Residue replacements in a nanobody designed against a DUF309 domain-containing protein

Target, a DUF309 domain-containing protein from a Leptospiraceae bacterium: MQGGDQSPIPRPSPFELERFARAINAQQFYEAHEILEEAWIALGRPRPSFVQGLVQLAAGLEQLKRNNTFGARTLTQRGLENCSLDPSGLPGPAYRFLQEMKEYAEAGFQGPYPEIRHETSSD

Starting nanobody, numbered sequentially along the chain: EVQLVESGGGLVQTGDSLRLSCAASGSTSDFLVMAWFRQAPGKQRELVARVGFSGNAKYADFAKVRFTISRDTAKQTVYLQMSSLRPEDTAVYYCAVIDLLKKYWGQGTQVTVSS

Modelled complex:
Amino acid sequence: MQGGDQSPIPRPSPFELERFARAINAQQFYEAHEILEEAWIALGRPRPSFVQGLVQLAAGLEQLKRNNTFGARTLTQRGLENCSLDPSGLPGPAYRFLQEMKEYAEAGFQGPYPEIRHETSSD
Amino acid sequence: EVQLVESGGGLVQTGDSLRLSCAASGSTSDFLVMAWFRQAPGKQRELVARVGFSGNAKYADFAKVRFTISRDTAKQTVYLQMSSLRPEDTAVYYCAVIDLLKKYWGQGTQVTVSS
């Protein structure tokens, strides 16, 4: 029987995802885009994938920073679509960021930029 | 709590056309992906076509030439225009909508194509 038992699409390393999150939270959206674009290329440019989607979301935020709301909307929509179509699913912090990005776009990109938040233990 | 209402299925002859419609209700958010799937007797459910909020469409190989997917975002409605129907297109056609990890399915509409 042919390979119905394949592993999920490879993911960026936790280090790469952490670097991306730091760049997003520092509003360094071009750098965030570059970090995961390099990872996406190294993974073989999987399509659709959540990593491709995150690259597009970072590009969308950069366009918004440059006052290109039309470009921001287009890239944000494409980024969210790619994340939602990834058959391997999404990491939990990425899901919360995607929800914030979706709500941000629906509100017309009003208010502060979305951030990627870790859940923290108060221990 | 999204409800999907499908219509347009039926019995037709080889070479006929049909237009399927599916209206989504019960949510205020724009769905990221709207899609049609089909399941023939004894087969797995398979993608026919999907269309994202940005308007980009993707088709299964069997549908690329004969079928057209479209959406009306204001009405949250997706359409499947099927042309040059063949007996192998006989299946239950299911509407699906996707909003991030939340996926919703319609009850399906039967399309039967006679020789």
């Amino acid at each position: 029987m042919q390979g119905g038992d394949q592993s999920p699409i490879p993911r960026p390393s936790p280090f790469e995802l952490e670097r991306f999150a730091r760049a997003i939270n520092a509003q360094q959206f071009y750098e965030a885009h570059e970090i995961l674009e390099e990872a996406w290329i190294a993974l073989g440019r999987p399509r659709p994938s959540f990593v491709q989607g995150l690259v597009q979301l970072a590009a969308g935020l950069e366009q918004l920073k440059r006052n290109n709301t039309f470009g921001a909307r287009t890239l944000t929509q494409r980024g969210l679509e790619n994340c939602s179509l990834d058959p391997s699913g999404l990491p939990g912090p990425a899901y919360r960021f995607l929800q914030e990005m979706k709500e941000y776009a629906e509100a017309g990109f009003q208010g502060p930029y979305p951030e990627i938040r870790h859940e923290t233990s108060s221990d | 709590e999204v409800q999907l209402v499908e219509s347009g299925g039926g019995l037709v002859q080889t070479g006929d056309s049909l237009r399927l419609s599916c209206a989504a209700s019960g949510s205020t958010s724009d769905f990221l992906v709207m899609a049609w799937f089909r399941q023939a007797p004894g087969k797995q459910r398979e993608l026919v076509a999907r269309v994202g909020f940005s308007g980009n469409a993707k088709y299964a190989d069997f549908a690329k030439v004969r079928f057209t997917i479209s959406r009306d975002t204001a009405k949250q409605t997706v359409y499947l225009q099927m042309s040059s129907l063949r007996p192998e297109d006989t299946a239950v056609y299911y509407c699906a909508v996707i909003d991030l990890l939340k996926k919703y399915w319609g009850q399906g509409t039967q399309v039967t194509v006679s020789s």

All structures and outcomes below were computed, so each verdict reflects a predicted interface rather than a measured affinity.

(1) L32->V/L101->A was made in the starting nanobody, the first reference. L32 in CDR1 had rested against target L80, and L101 in CDR3 against target L90 and Y95. The modelled interface improved, and this mutant became the reference. V32 had no steady contact and A101 kept only Y95, but binder S29 gained a hydrogen bond to target E106 and binder F31 reached target K102. Smaller side chains may have let the loops settle closer.

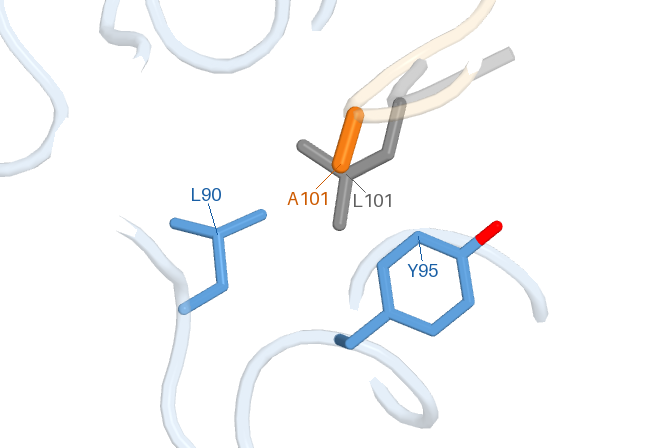
L101->A with target L90 and Y95; in the close-ups, old side chains are gray, new ones orange and target residues blue. Throughout, dashed lines are the polar contacts of just the one model drawn; the description keeps to bonds found in a majority of the models.

(2) I98->Q replaced a CDR3 side chain that lay against target S84. Predicted affinity increased, and the replacement was carried forward. The Q98 amide hydrogen-bonded to the S84 backbone, which isoleucine's side chain cannot do, and the pose shifted. Binder F31 left target Q77 and L80, S29 switched from target E106 to K102, and the binder's D30 backbone bonded to both. The gain probably owed something to this rearrangement.

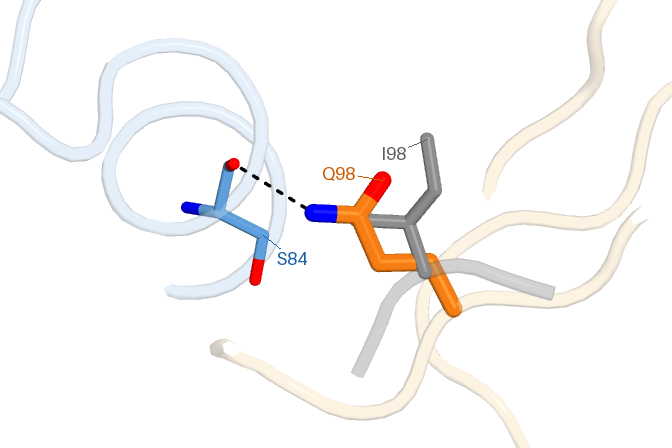
I98->Q beside target S84.

(3) S54->A/L100->I altered two loops. S54 in CDR2 had hydrogen-bonded to target E81 through both backbone and hydroxyl, while L100 in CDR3 had nestled among target Y95, L98, Q99 and K102. The mutant scored far below the reference, with no reliable binding mode. Either the missing hydroxyl or isoleucine's differently placed branch could have been responsible.

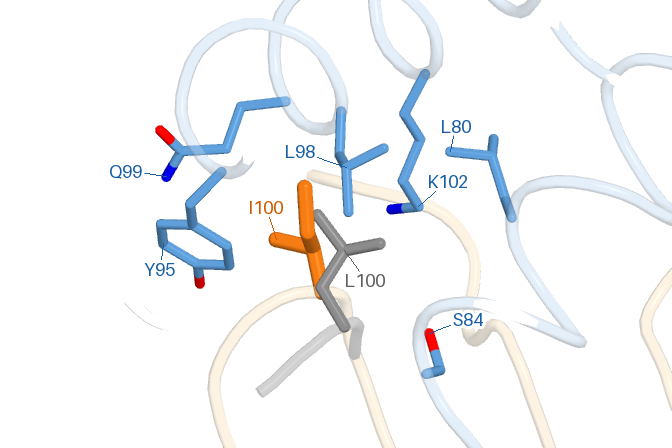
L100->I, overlaid on the reference pose, with target Y95, L98, Q99 and K102.

(4) In F53->Y/N56->R/L100->N, the same leucine changed along with two CDR2 residues. F53 had covered target Q77, L80 and E81 and made a backbone hydrogen bond to E81, which N56 only grazed. The modelled interface deteriorated sharply, and the nanobody could not be placed with confidence. Added polarity at two nonpolar contacts was a plausible cause, although the three effects could not be separated.

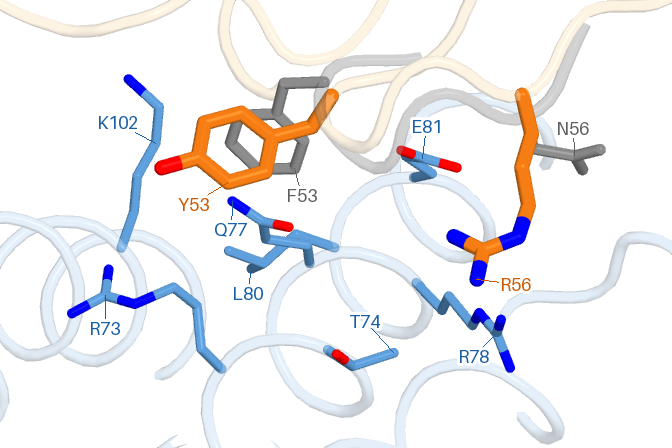
F53->Y and N56->R, overlaid on the reference pose, near target Q77, R78, L80 and E81.

(5) K103->Y changed a binder CDR3 residue that had no persistent contact with the target. Predicted affinity decreased greatly, and no dependable pose emerged. The contacts did not explain this; an indirect effect on the loop's shape was one possibility.

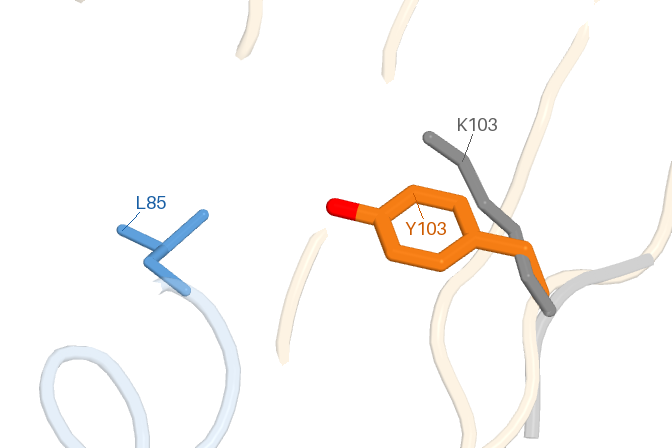
K103->Y, overlaid on the reference pose, with target L85.

(6) S29->Y/F53->Y replaced the CDR1 serine that hydrogen-bonded to target K102 and the phenylalanine lying across target Q77, L80 and E81. This pair scored far below the reference and left the binding mode uncertain. A tyrosine ring would be unlikely to put its hydroxyl where serine's had been, and the extra hydroxyl at 53 may also have fitted poorly.

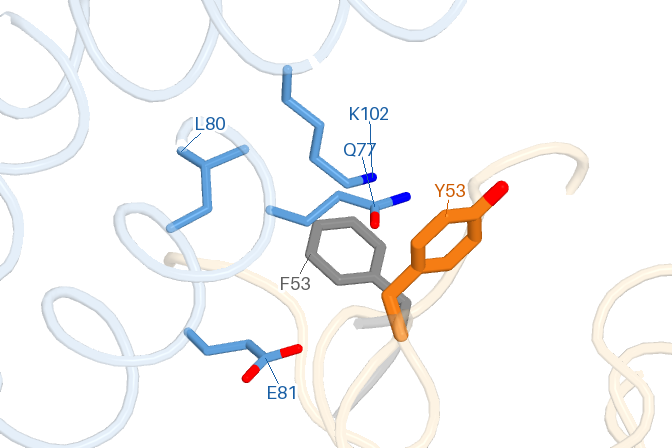
F53->Y, overlaid on the reference pose, with target Q77, L80, E81 and K102.

(7) F53->N removed, as a single change, the ring that contacted target Q77, L80 and E81. The modelled interface deteriorated severely, with no trustworthy pose. Asparagine could in principle have kept the backbone bond to E81, so the result suggested that the broad nonpolar ring itself mattered.

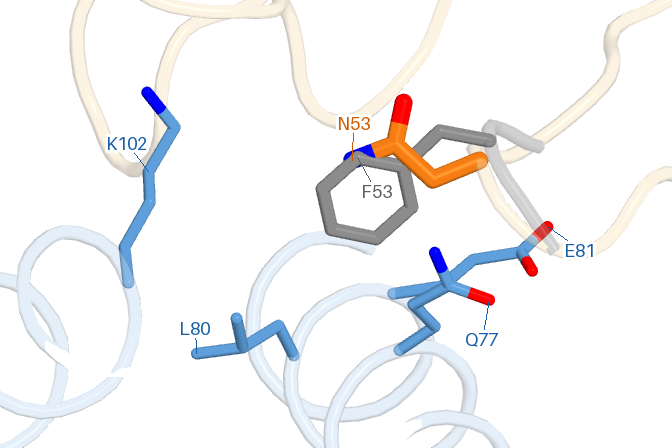
F53->N with target Q77, L80, E81 and K102.

(8) L100->D put a carboxylate in place of the leucine held among target Y95, L98, Q99 and K102. Predicted affinity decreased steeply, and the model found no convincing placement. Despite the nearby lysine, this site appeared to favor hydrocarbon, probably because burying a charge against Y95 and L98 means stripping away its water.

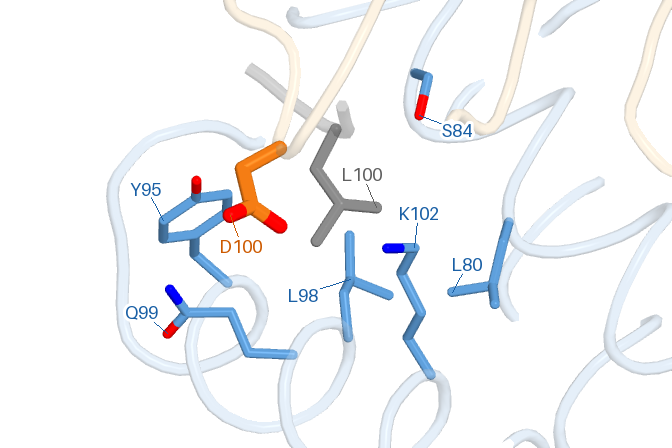
L100->D, overlaid on the reference pose, among target Y95, L98, Q99 and K102.

(9) D30->T/N56->V/L100->P involved all three loops. Binder D30 had made backbone hydrogen bonds to target K102 and E106, with its negative charge close to that of E106. N56 had brushed target E81, and L100 had occupied the patch around target Y95 and L98. The mutant scored below the reference. T30 kept both backbone bonds without the like charge, V56 had no steady partner, and P100 retained L98 and K102 but lost Y95 and Q99. Proline's shorter reach may have outweighed any electrostatic relief.

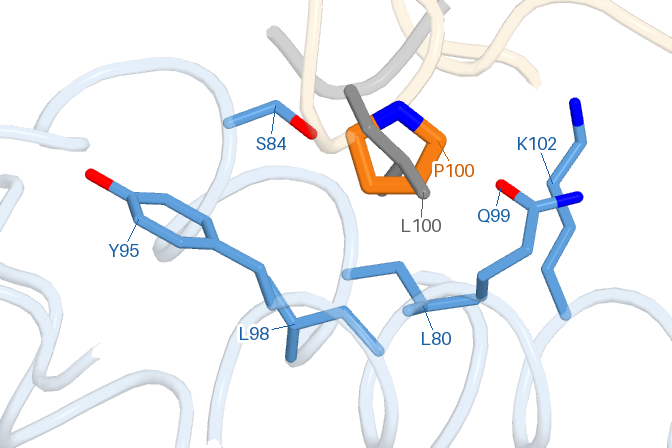
L100->P with target Y95, L98, Q99 and K102.

(10) S54->Y enlarged the CDR2 residue whose backbone and hydroxyl both bonded to target E81. A large decrease in predicted affinity followed. Y54 leaned on target Q77 and made neither bond, while binder F53 lost its packing against E81 and binder L100 its contact with target K102. The ring was probably too bulky to preserve serine's close approach to the glutamate.

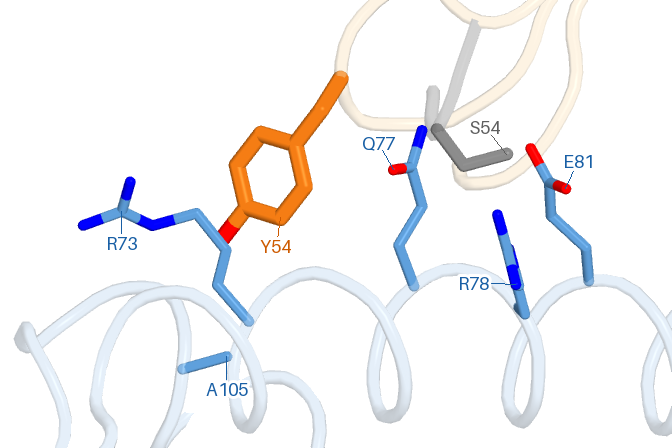
S54->Y near target Q77, R78 and E81.

(11) D30->S/V32->A shortened two CDR1 side chains. D30 had bonded through its backbone to target K102 and E106, and V32 had come to sit against target L80, E81 and K102 in the reference. The modelled interface deteriorated markedly. S30 hardly reached E106, A32 had no lasting contact, and binder F53 lost its packing against L80 and E81. Binder S29 moved its hydrogen bond to E106, and F31 met target Q77. Since threonine at 30 had kept the backbone bonds, an underfilled position 32 was a plausible but unproven cause.

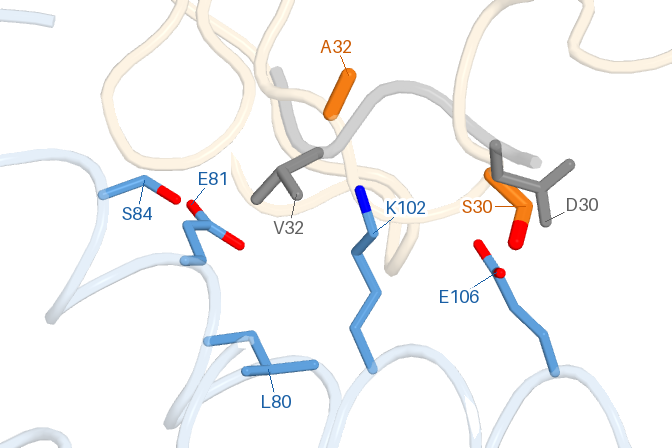
V32->A and D30->S with target L80, E81, K102 and E106.

(12) V32->I/A57->T/Q98->I enlarged the valine touching target L80, E81 and K102, changed a CDR2 alanine with no regular contact, and removed the amide bonded to the target S84 backbone. It scored below the reference. I98 lay against S84, but neither I32 nor T57 engaged the target steadily. Binder F31 contacted target Q77, L80 and K102, while the hydrogen bonds from binder S29 and D30 disappeared. CDR1 seemed to have settled in a less favorable position.

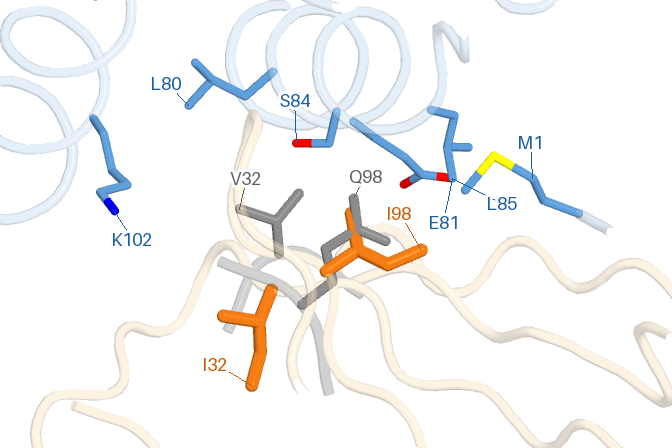
V32->I and Q98->I with target L80, E81, S84 and K102.

(13) S54->N exchanged the hydroxyl bonded to target E81 for an amide. Predicted affinity decreased sharply, and no pose was well supported. Asparagine can also donate hydrogen bonds, so, taken with the alanine and tyrosine mutants, this pointed to a need for serine's small size and particular geometry.

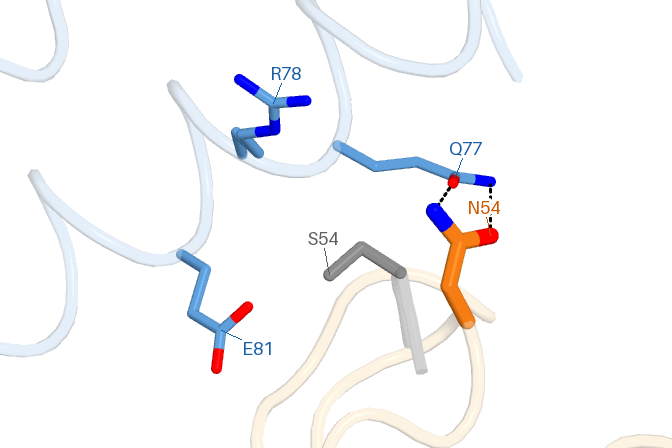
S54->N with target Q77, R78 and E81.

(14) V32->Y introduced an aromatic ring where valine had met target L80, E81 and K102. The mutant fell far below the reference in score. The pose shifted, Y32 found no stable contact, and binder S29 and D30 lost their hydrogen bonds to the target's K102/E106 pair. The ring probably did not fit the space and displaced CDR1.

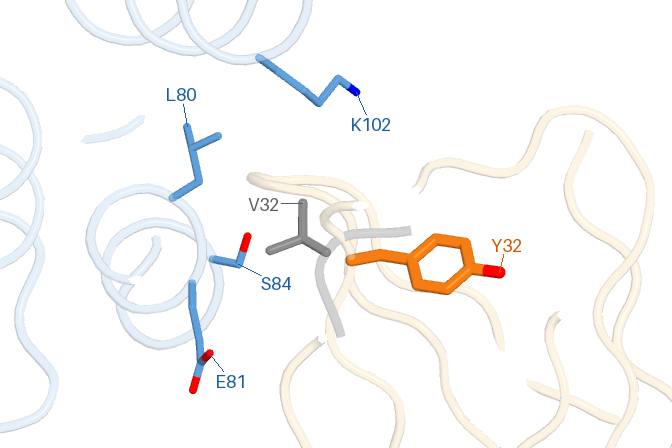
V32->Y with target L80, E81, S84 and K102.

(15) T28->S/V32->I/Q98->I combined a replacement at CDR1 T28, which had no steady contact, with changes to the valine against target L80, E81 and K102 and the glutamine bonded to target S84. The modelled interface improved greatly, and this mutant became the reference. I32 kept all of valine's partners, I98 rested on S84, and binder V33 gained contact with target E81, although L100 lost target K102. Isoleucine may have filled the site at 32 more fully. However, mutant 12 had carried the same two isoleucines, with T57 and without S28. Neither of those residues contacted the target steadily, so the contacts left the cause of the difference unresolved.

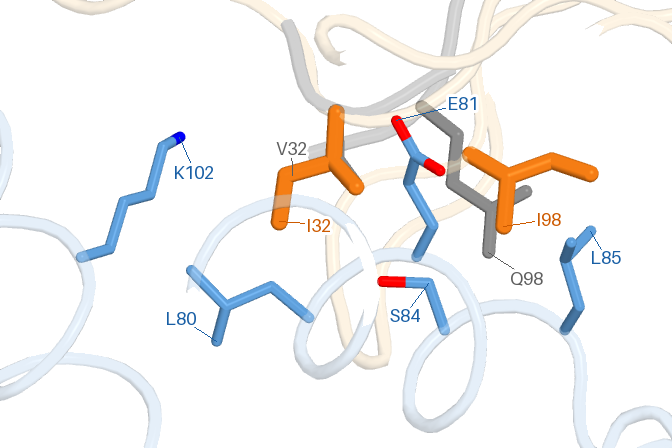
V32->I and Q98->I with target L80, E81, S84, L85 and K102.

(16) S29->V/F53->Y removed the hydroxyl bonded to target K102 and added one to the ring covering target Q77, L80 and E81. Predicted affinity decreased substantially. V29 made no lasting contact, Y53 retained only Q77, and binder D30 lost its backbone bond to target E106. Both loops appeared to have loosened. Every mutant containing Y53 scored poorly, but that replacement was never made alone.

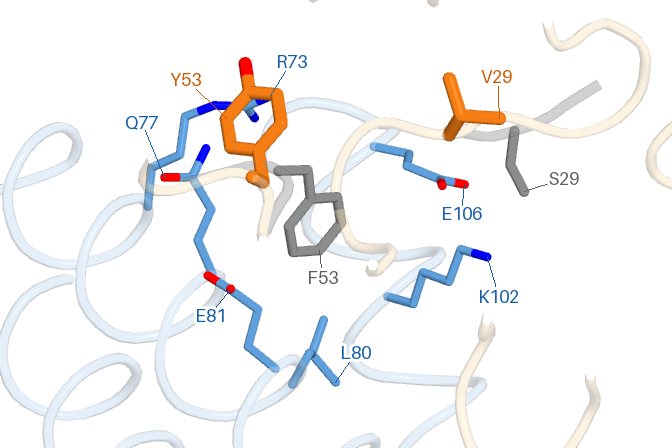
F53->Y and S29->V with target Q77, L80, E81, K102 and E106.

Mutant 15 was the best design overall and scored far above the start, with a confidently predicted interface. Its net replacements were T28->S/L32->I/L101->A, position 98 having returned to isoleucine.

Final nanobody: EVQLVESGGGLVQTGDSLRLSCAASGSSSDFIVMAWFRQAPGKQRELVARVGFSGNAKYADFAKVRFTISRDTAKQTVYLQMSSLRPEDTAVYYCAVIDLAKKYWGQGTQVTVSS

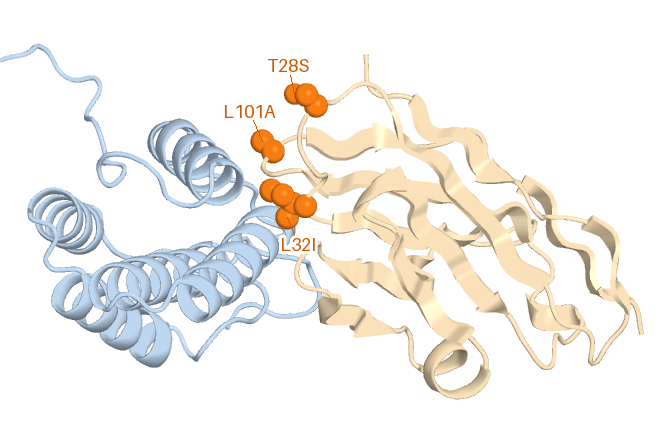
The final complex, with the target pale blue, the binder pale orange and side chains that differ from the start as orange spheres.

The predictions favored nonpolar cover for the target's helical surface, together with polar links to its charged residues. Binder F53 supplied a phenyl ring over target Q77, L80 and E81, and L100 a leucine against target Y95, L98 and Q99, plus a backbone bond to S84. A medium aliphatic side chain suited position 32, beside target L80, E81 and K102, and alanine sufficed at 101. Binder V33 and R50 covered target L85, while the choice of isoleucine or glutamine at 98 depended on context. Target E81 was best served by a small serine at 54 and the backbones of 53 and 54. Target K102 took a hydrogen bond from binder S29 and a salt bridge from D99, and shared the D30 backbone with target E106.

The predictions disfavored asparagine at 53, a negative charge at 100, larger residues at 54, and tyrosine at 32 or 103. Replacing S29 and introducing Y53 or A32 also looked unfavorable, although these changes were seen only in combinations.